The target was a bacterial ester cyclase.

Target sequence: MSVEENIKTVKKFYRLIEENKYDEVKNLCHPDFKFYSQVDTPLNSEQFIVQEKGHMDAFPGFTMRIHEIFARDDKVACYLIFEGVQTREFLGHPASGRKVRFSLMFMITLKDGKYIEKRAHYNTADILRLILPSNSGHAAK

Starting nanobody, numbered sequentially along the chain: QLQLVESGGGLVQAGGSMRLSCAASRNLILYVTGWHRQAPGKQRELVAKIYQDVIYYADSVKGRFTISRDNTKNTVYLQMNSLKVEDTAVYYCAAVHVFLHERYWGQGTQVTVSS

Here is the predicted structure of the unmutated complex.
Amino acid sequence: MSVEENIKTVKKFYRLIEENKYDEVKNLCHPDFKFYSQVDTPLNSEQFIVQEKGHMDAFPGFTMRIHEIFARDDKVACYLIFEGVQTREFLGHPASGRKVRFSLMFMITLKDGKYIEKRAHYNTADILRLILPSNSGHAAK
Amino acid sequence: QLQLVESGGGLVQAGGSMRLSCAASRNLILYVTGWHRQAPGKQRELVAKIYQDVIYYADSVKGRFTISRDNTKNTVYLQMNSLKVEDTAVYYCAAVHVFLHERYWGQGTQVTVSS
Repeated sequence: MSVEENIKTVKKFYRLIEENKYDEVKNLCHPDFKFYSQVDTPLNSEQFIVQEKGHMDAFPGFTMRIHEIFARDDKVACYLIFEGVQTREFLGHPASGRKVRFSLMFMITLKDGKYIEKRAHYNTADILRLILPSNSGHAAK
Repeated sequence: QLQLVESGGGLVQAGGSMRLSCAASRNLILYVTGWHRQAPGKQRELVAKIYQDVIYYADSVKGRFTISRDNTKNTVYLQMNSLKVEDTAVYYCAAVHVFLHERYWGQGTQVTVSS
């Protein structure tokens, strides 16, 4: 697949997540798909979908916008901005009603027009700080 | 899978102090951990939680309770000072896996504050 086709697939993937169309997201995953966060313990496509839906369900109506996207060969790197309001439980924290805005970095490998690998970098502690009751979104130590 | 065992509960006089411990069966590095409590006839409520250097306290316990975690001992602590009768509840240790969203609970430990 061309670099342009790979970029189009990545843009479609995040549009589908934003539209809550997880069956179509799963169809963009290669059968051998592996997801890595900041650790080398992979999730398969089914586990990845559970994780993504679990995170996103805390922030109904969220947006996830690609700010920068680069591609070479079979790889796509992108910088995204997530925005949402926490109206449901997130990682054991009850709904706060707080707005969050944070960045994510993804490295994606495509094979035959499908995701075969995704690596994600974001900071869970920073997200938790944004939902805590403070004026600046920073938690006290 | 992950097992959590609370200890340290009991009877204490109002104004007193008590420390709860929660021993985990494996390391807690990828878990948000904390304490919930359930008073008779009430719903379980979040008291405190900790992940890395991020700490949360419910308004009703701020300044009186301190949560801490010793990752080398796989143990979460709740130091409770200036206890009130209203703090009487069963206290539960909880852990949530940050990637898999799996939640685990301990069996609970009774804390009774007498006036």

Every structure and every verdict on binding here came from a computed prediction, not a measurement.

## Mutant 1: phenylalanine 99 to glutamine

Phe99, in the binder's CDR3, rested against the target's Ser37. Changing it to glutamine raised predicted affinity, and this mutant became the incumbent, the design to beat. Gln99 lay against target Leu43 and Gln51 instead, while several CDR2 contacts shifted. A long, neutral, polar side chain may suit this partly polar patch better than an aromatic ring.

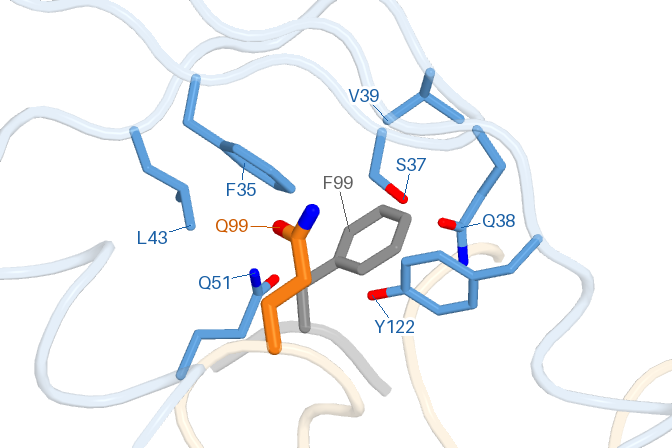
Phenylalanine 99 to glutamine, with the old side chain in gray, the new one in orange, and target residues including Ser37, Leu43 and Gln51 in blue. Here and below, any dashes link polar atoms that lie close in one sampled model; the text counts only contacts that most of the models share.

## Mutant 2: valine 54 to tryptophan

Val54 in CDR2 touched the target's Ala125 and Arg129. With tryptophan there, predicted affinity was about the same, and the incumbent stayed. The large ring reached target His93, Leu128, Arg129, Leu132 and Ser134 and hydrogen-bonded to the Leu132 backbone, while binder Ile55 engaged target residues 134 to 136. These added contacts brought no evident benefit.

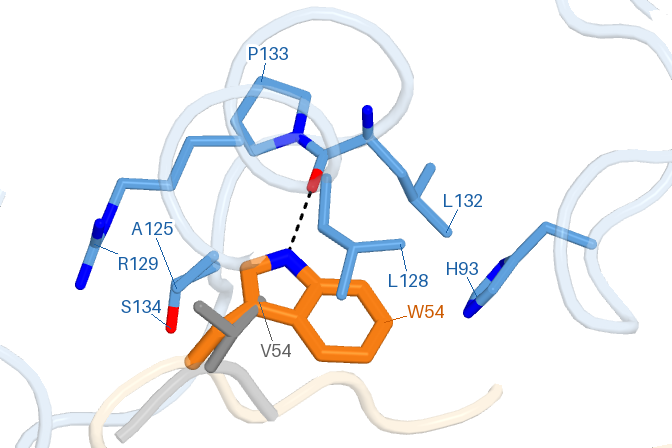
Valine 54 to tryptophan, near target His93, Leu128, Arg129, Leu132 and Ser134.

## Mutant 3: glutamine 99 to isoleucine

The incumbent's Gln99 lay against target Leu43 and Gln51. Predicted affinity was lower with isoleucine, so the edit was dropped. Ile99 traded those partners for Ser37, and binder His101 lost its hydrogen bond to the backbone of target His55. A branched hydrocarbon probably could not reproduce the reach and polarity of glutamine.

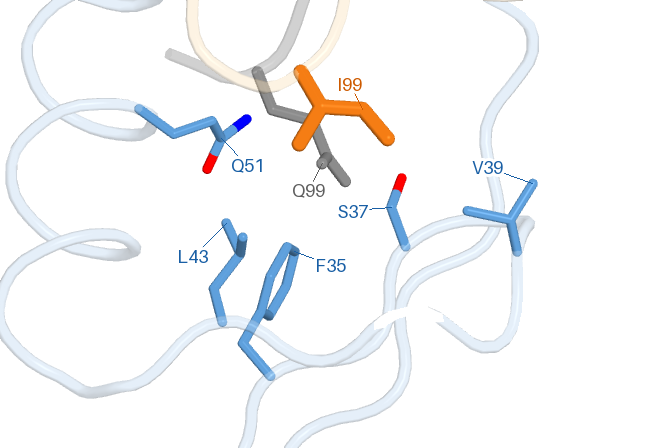
Glutamine 99 to isoleucine, with target Ser37, Leu43 and Gln51.

## Mutant 4: tyrosine 51 to phenylalanine

This edit removed the hydroxyl from Tyr51, a CDR2 residue sitting on Thr124, Ala125 and Leu128 of a target helix. Predicted affinity hardly moved, and tyrosine was retained. Phe51 kept the same partners, which suggested that the ring did the work and the hydroxyl added little.

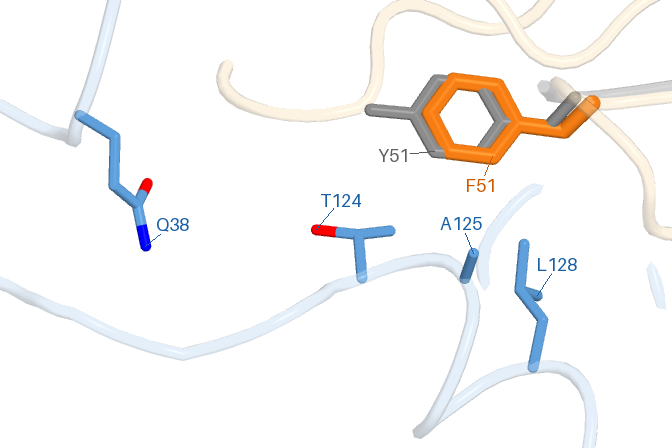
Tyrosine 51 to phenylalanine, beside target Thr124, Ala125 and Leu128.

## Mutant 5: glutamine 99 to glutamate

Binder Gln99, in contact with target Leu43 and Gln51, was exchanged for its negatively charged counterpart. The mutant had lower predicted affinity than the incumbent and was set aside. Glu99 still touched Gln51 and hydrogen-bonded to target Ser37, but it left Leu43, and binder His101 again lost its bond to the target's His55 backbone. Since the side chains are nearly alike in shape, the site appeared to prefer a neutral amide to a carboxylate, which is costlier to strip of water.

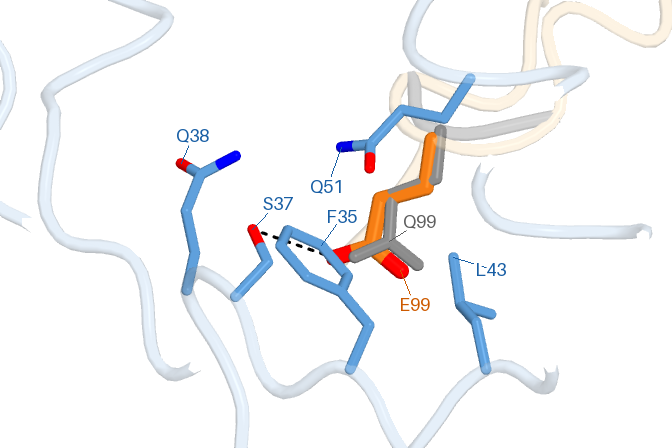
Glutamine 99 to glutamate, among target Ser37, Leu43 and Gln51.

## Mutant 6: arginine 103 to asparagine

Arg103 in CDR3 formed a salt bridge with the target's Glu89. Asparagine left predicted affinity essentially unchanged and was not adopted. Asn103 made no lasting contact with the target, so the bridge seemed to be worth little, as is often true of charge pairs that compete with water.

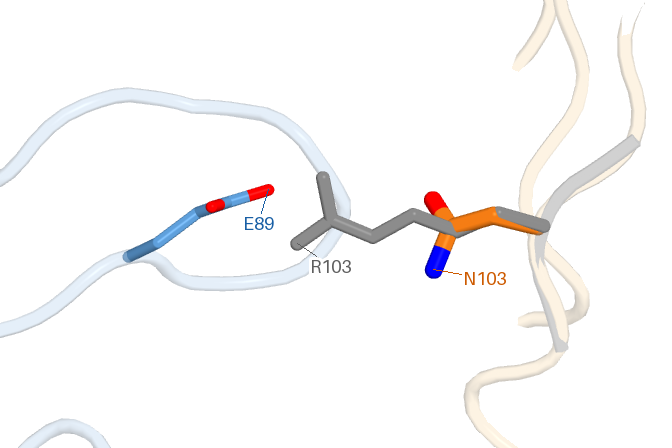
Arginine 103 to asparagine, with target Glu89.

## Mutant 7: histidine 101 to aspartate

His101 in CDR3 nestled against target Gly54, His55 and Leu91 and hydrogen-bonded to both the side chain and backbone of His55. Predicted affinity fell with aspartate, and the incumbent stood. Asp101 only grazed target Val50, while binder Val98 lost touch with Leu91 and binder Leu100 with target Gln47. The short, charged side chain was probably unable to hold this part of the loop against the target.

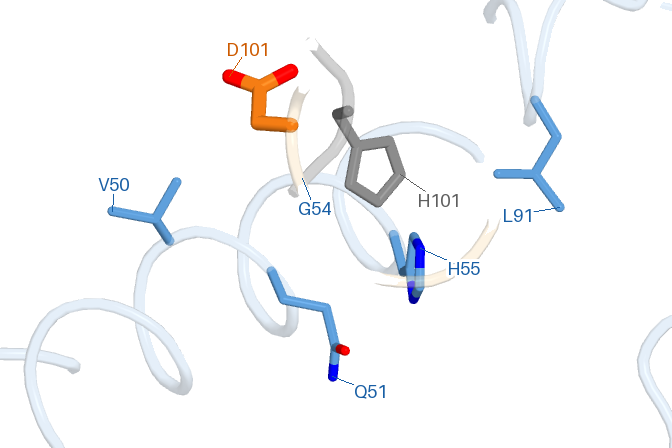
Histidine 101 to aspartate, near target Val50, Gly54, His55 and Leu91.

## Mutant 8: aspartate 53 to serine

In CDR2, Asp53 made a salt bridge to the target's Arg129. The serine mutant came out about level in predicted affinity, so aspartate stayed. Ser53 hydrogen-bonded to the same arginine, suggesting that a small polar partner was enough, with or without a charge.

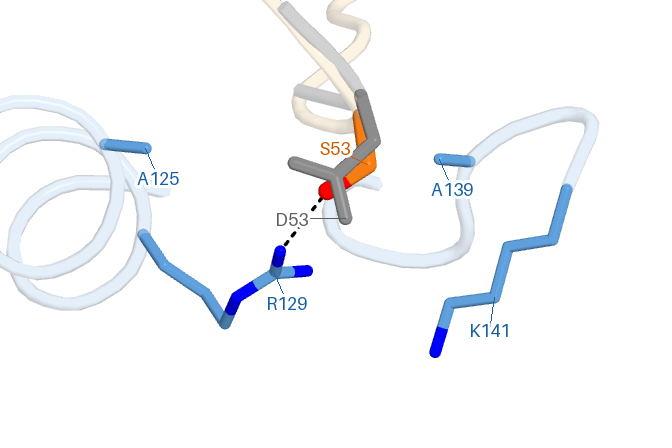
Aspartate 53 to serine, beside target Ala125 and Arg129.

## Mutant 9: valine 54 to phenylalanine

Binder Val54, which met target Ala125 and Arg129, was replaced with an aromatic residue. There was no clear change in predicted affinity, and valine was kept. Phe54 preserved those contacts and added target Leu128 and Leu132. As with tryptophan, the position seemed to have room for bulk without rewarding it.

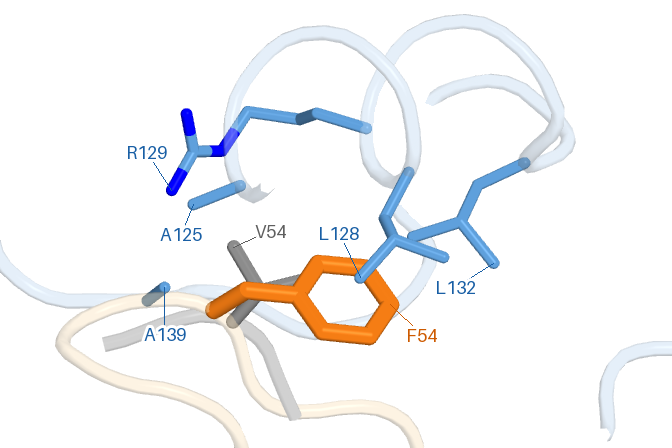
Valine 54 to phenylalanine, with target Ala125, Leu128, Arg129 and Leu132.

## Mutant 10: valine 32 to isoleucine

Val32 in CDR1 made only glancing contact with target Leu91, His93 and Leu128. Lengthening it to isoleucine lowered predicted affinity, and the edit was discarded. Ile32 pressed more firmly on Leu91 and Leu128, while binder Lys49 left target Gly92 and gained a hydrogen bond to His93. The extra carbon may have crowded its neighbours, but the contacts alone did not explain the loss.

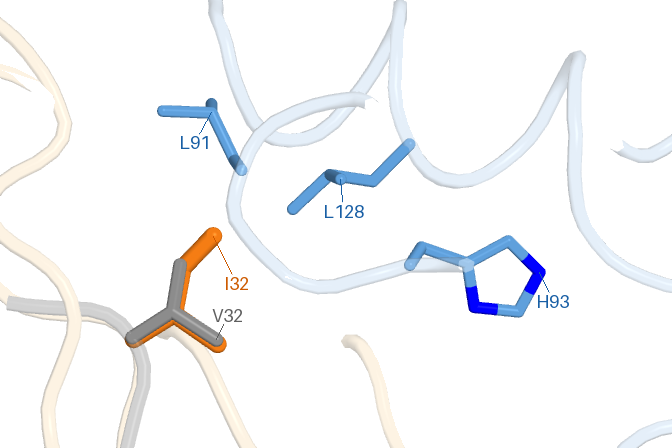
Valine 32 to isoleucine, among target Leu91, His93 and Leu128.

## Mutant 11: valine 98 to alanine

Val98 in CDR3 touched target Leu91 and Thr124, and its backbone hydrogen-bonded to target His55. Trimming it to alanine gave much the same predicted affinity, leaving the incumbent in place. Ala98 merely brushed His55 and Leu91, so the contacts made by valine were apparently dispensable.

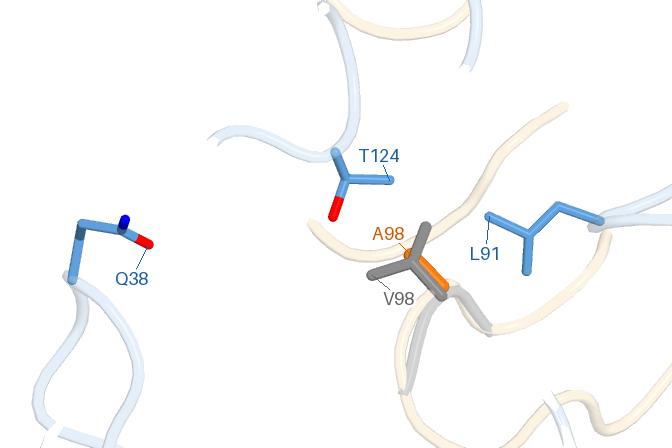
Valine 98 to alanine, near target Gln38, Leu91 and Thr124.

## Mutant 12: tyrosine 56 to tryptophan

Tyr56 in CDR2 leaned on the target's Leu132. Predicted affinity held steady with tryptophan, which was not carried forward. Trp56 spread across target His93, Leu132 and Pro133, while binder Lys49 lost contact with target Gly92. The smaller ring may already have supplied what this surface needed.

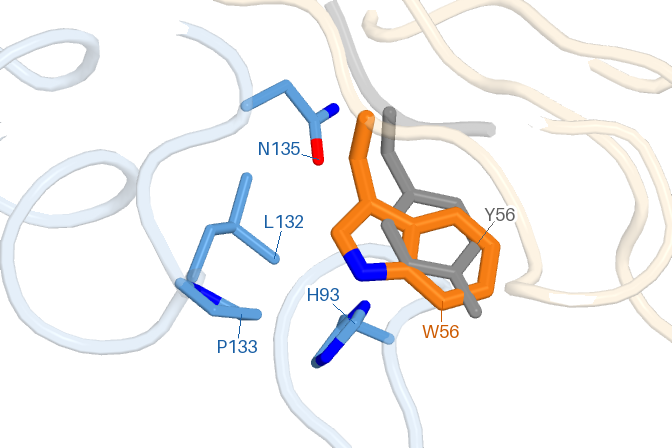
Tyrosine 56 to tryptophan, with target His93, Leu132 and Pro133.

## Mutant 13: glutamine 99 to threonine

Binder Gln99, spanning target Leu43 and Gln51, was swapped for a shorter polar residue. Predicted affinity was far lower, and glutamine remained. Thr99 only skimmed target Gln38, Leu43 and Gln51, and binder His101 lost its bond to the target's His55 backbone. Polarity alone was evidently insufficient, and length and shape probably mattered too.

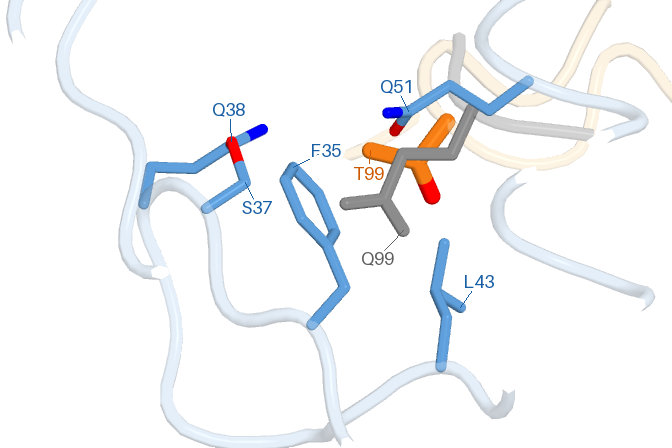
Glutamine 99 to threonine, near target Gln38, Leu43 and Gln51.

## Mutant 14: lysine 49 to leucine

Lys49 in CDR2 lay along Gly92 and His93 in a target loop. Leucine gave higher predicted affinity and joined Gln99 in a new incumbent. Leu49 touched the same residues, and binder Tyr56 gained contact with His93. Leucine likely offered similar nonpolar contact without the cost of partly burying a charge.

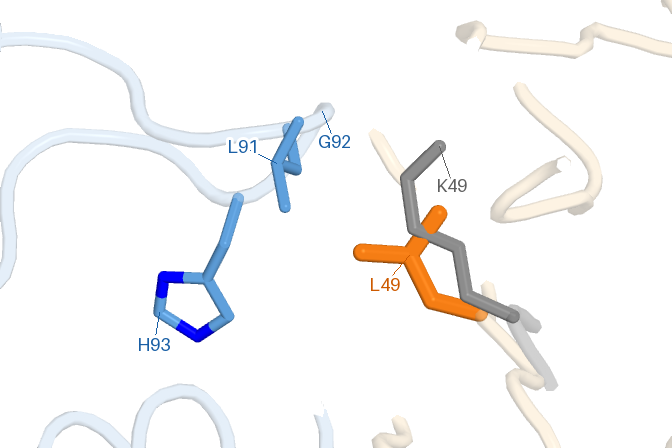
Lysine 49 to leucine, beside target Leu91, Gly92 and His93.

## Mutant 15: valine 96 to isoleucine

Val96 in CDR3 sat against the target's Leu91. Predicted affinity rose with isoleucine, and this mutant took over as the incumbent. Ile96 still met Leu91, and binder Tyr56 gained target Pro94, although binder Val32 lost Leu91 and binder His101 lost its bond to the target's His55 backbone. The larger side chain may have fitted more snugly against Leu91. The same substitution had lowered predicted affinity at position 32, so the placement of the added carbon mattered.

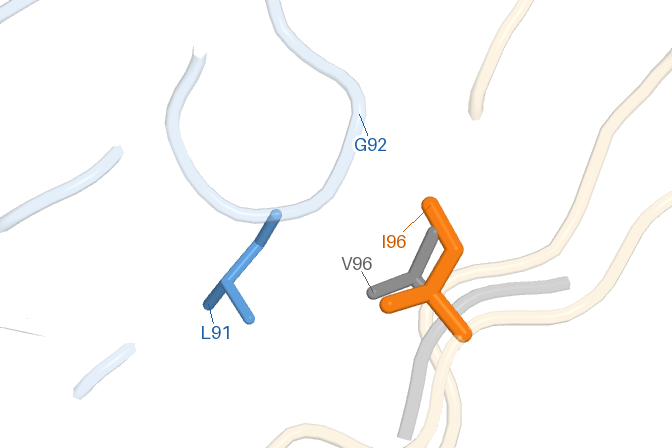
Valine 96 to isoleucine, with target Leu91 and Gly92.

## Mutant 16: glutamine 99 to proline

In the updated incumbent, Gln99 still contacted target Leu43 and Gln51. Proline brought a steep drop in predicted affinity and was rejected. Pro99 kept only a faint contact with Gln51, and contacts gained by binder Val32 and Val98 did not compensate. Proline lacks the reach and amide of glutamine, and its ring may also have constrained the loop unfavorably.

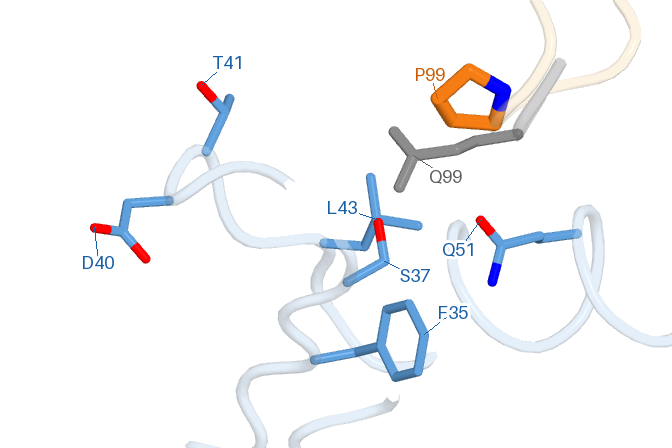
Glutamine 99 to proline, near target Ser37, Leu43 and Gln51.

## Mutant 17: histidine 101 to glutamine

Binder His101 touched target Gly54, His55 and Leu91, with a hydrogen bond to His55. With glutamine, predicted affinity was about equal to the incumbent's, so histidine stayed. Gln101 remained against Gly54 and hydrogen-bonded to the backbone of target Val50 and Gln51. Unlike aspartate, this longer, neutral residue can donate hydrogen bonds, which perhaps let it find substitutes for the lost contacts.

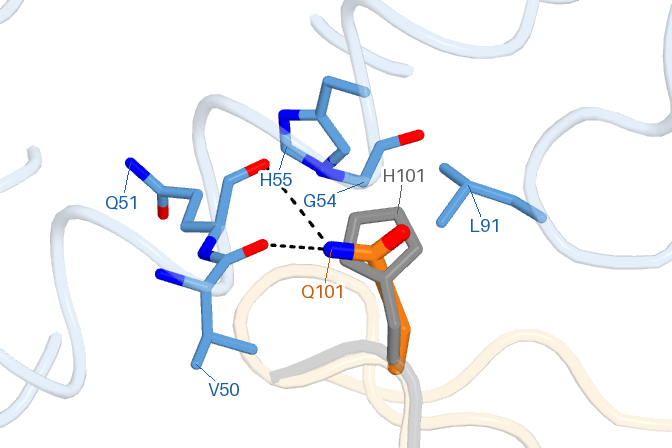
Histidine 101 to glutamine, among target Val50, Gln51, Gly54 and His55.

## What the predictions favored

The best design was mutant 15, which combined phenylalanine 99 to glutamine, lysine 49 to leucine and valine 96 to isoleucine. Its predicted affinity was far higher than that of the starting nanobody, and its interface was modelled with confidence.

Final sequence: QLQLVESGGGLVQAGGSMRLSCAASRNLILYVTGWHRQAPGKQRELVALIYQDVIYYADSVKGRFTISRDNTKNTVYLQMNSLKVEDTAVYYCAAIHVQLHERYWGQGTQVTVSS

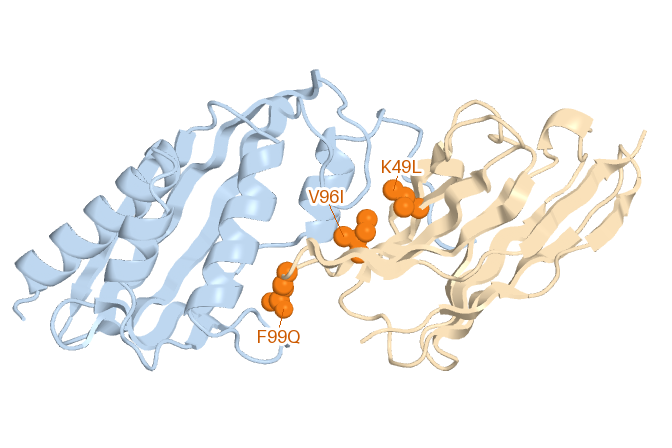
The whole final complex, with the target in pale blue, the binder in pale orange and the side chains that differ from the start as orange spheres.

In CDR3, the predictions favored glutamine at 99, reaching target Leu43 and Gln51. Phenylalanine, isoleucine and glutamate did worse there, and threonine and proline far worse. Binder position 101, beside target Gly54 and His55, accepted histidine or glutamine, both polar hydrogen-bond donors, but was poorly served by aspartate.

Along the target loop from Leu91 to Pro94, the predictions favored well-placed aliphatic side chains: leucine at binder position 49, isoleucine at 96 and the smaller valine at 32. The target surface from Thr124 to Leu132 was covered by aromatic rings at binder positions 51 and 56 and a hydrophobic residue at 54, where valine sufficed. The binder's Val98 and the salt bridges made by its Asp53 and Arg103 could each be given up at little predicted cost.

Overall, the predictions favored neutral polar residues with enough reach at 99 and 101, and a close nonpolar fit around target Leu91 to His93. They argued against short or acidic residues at 99 and 101 and against lysine at 49, and they gave no reward for extra bulk at 54 or 56.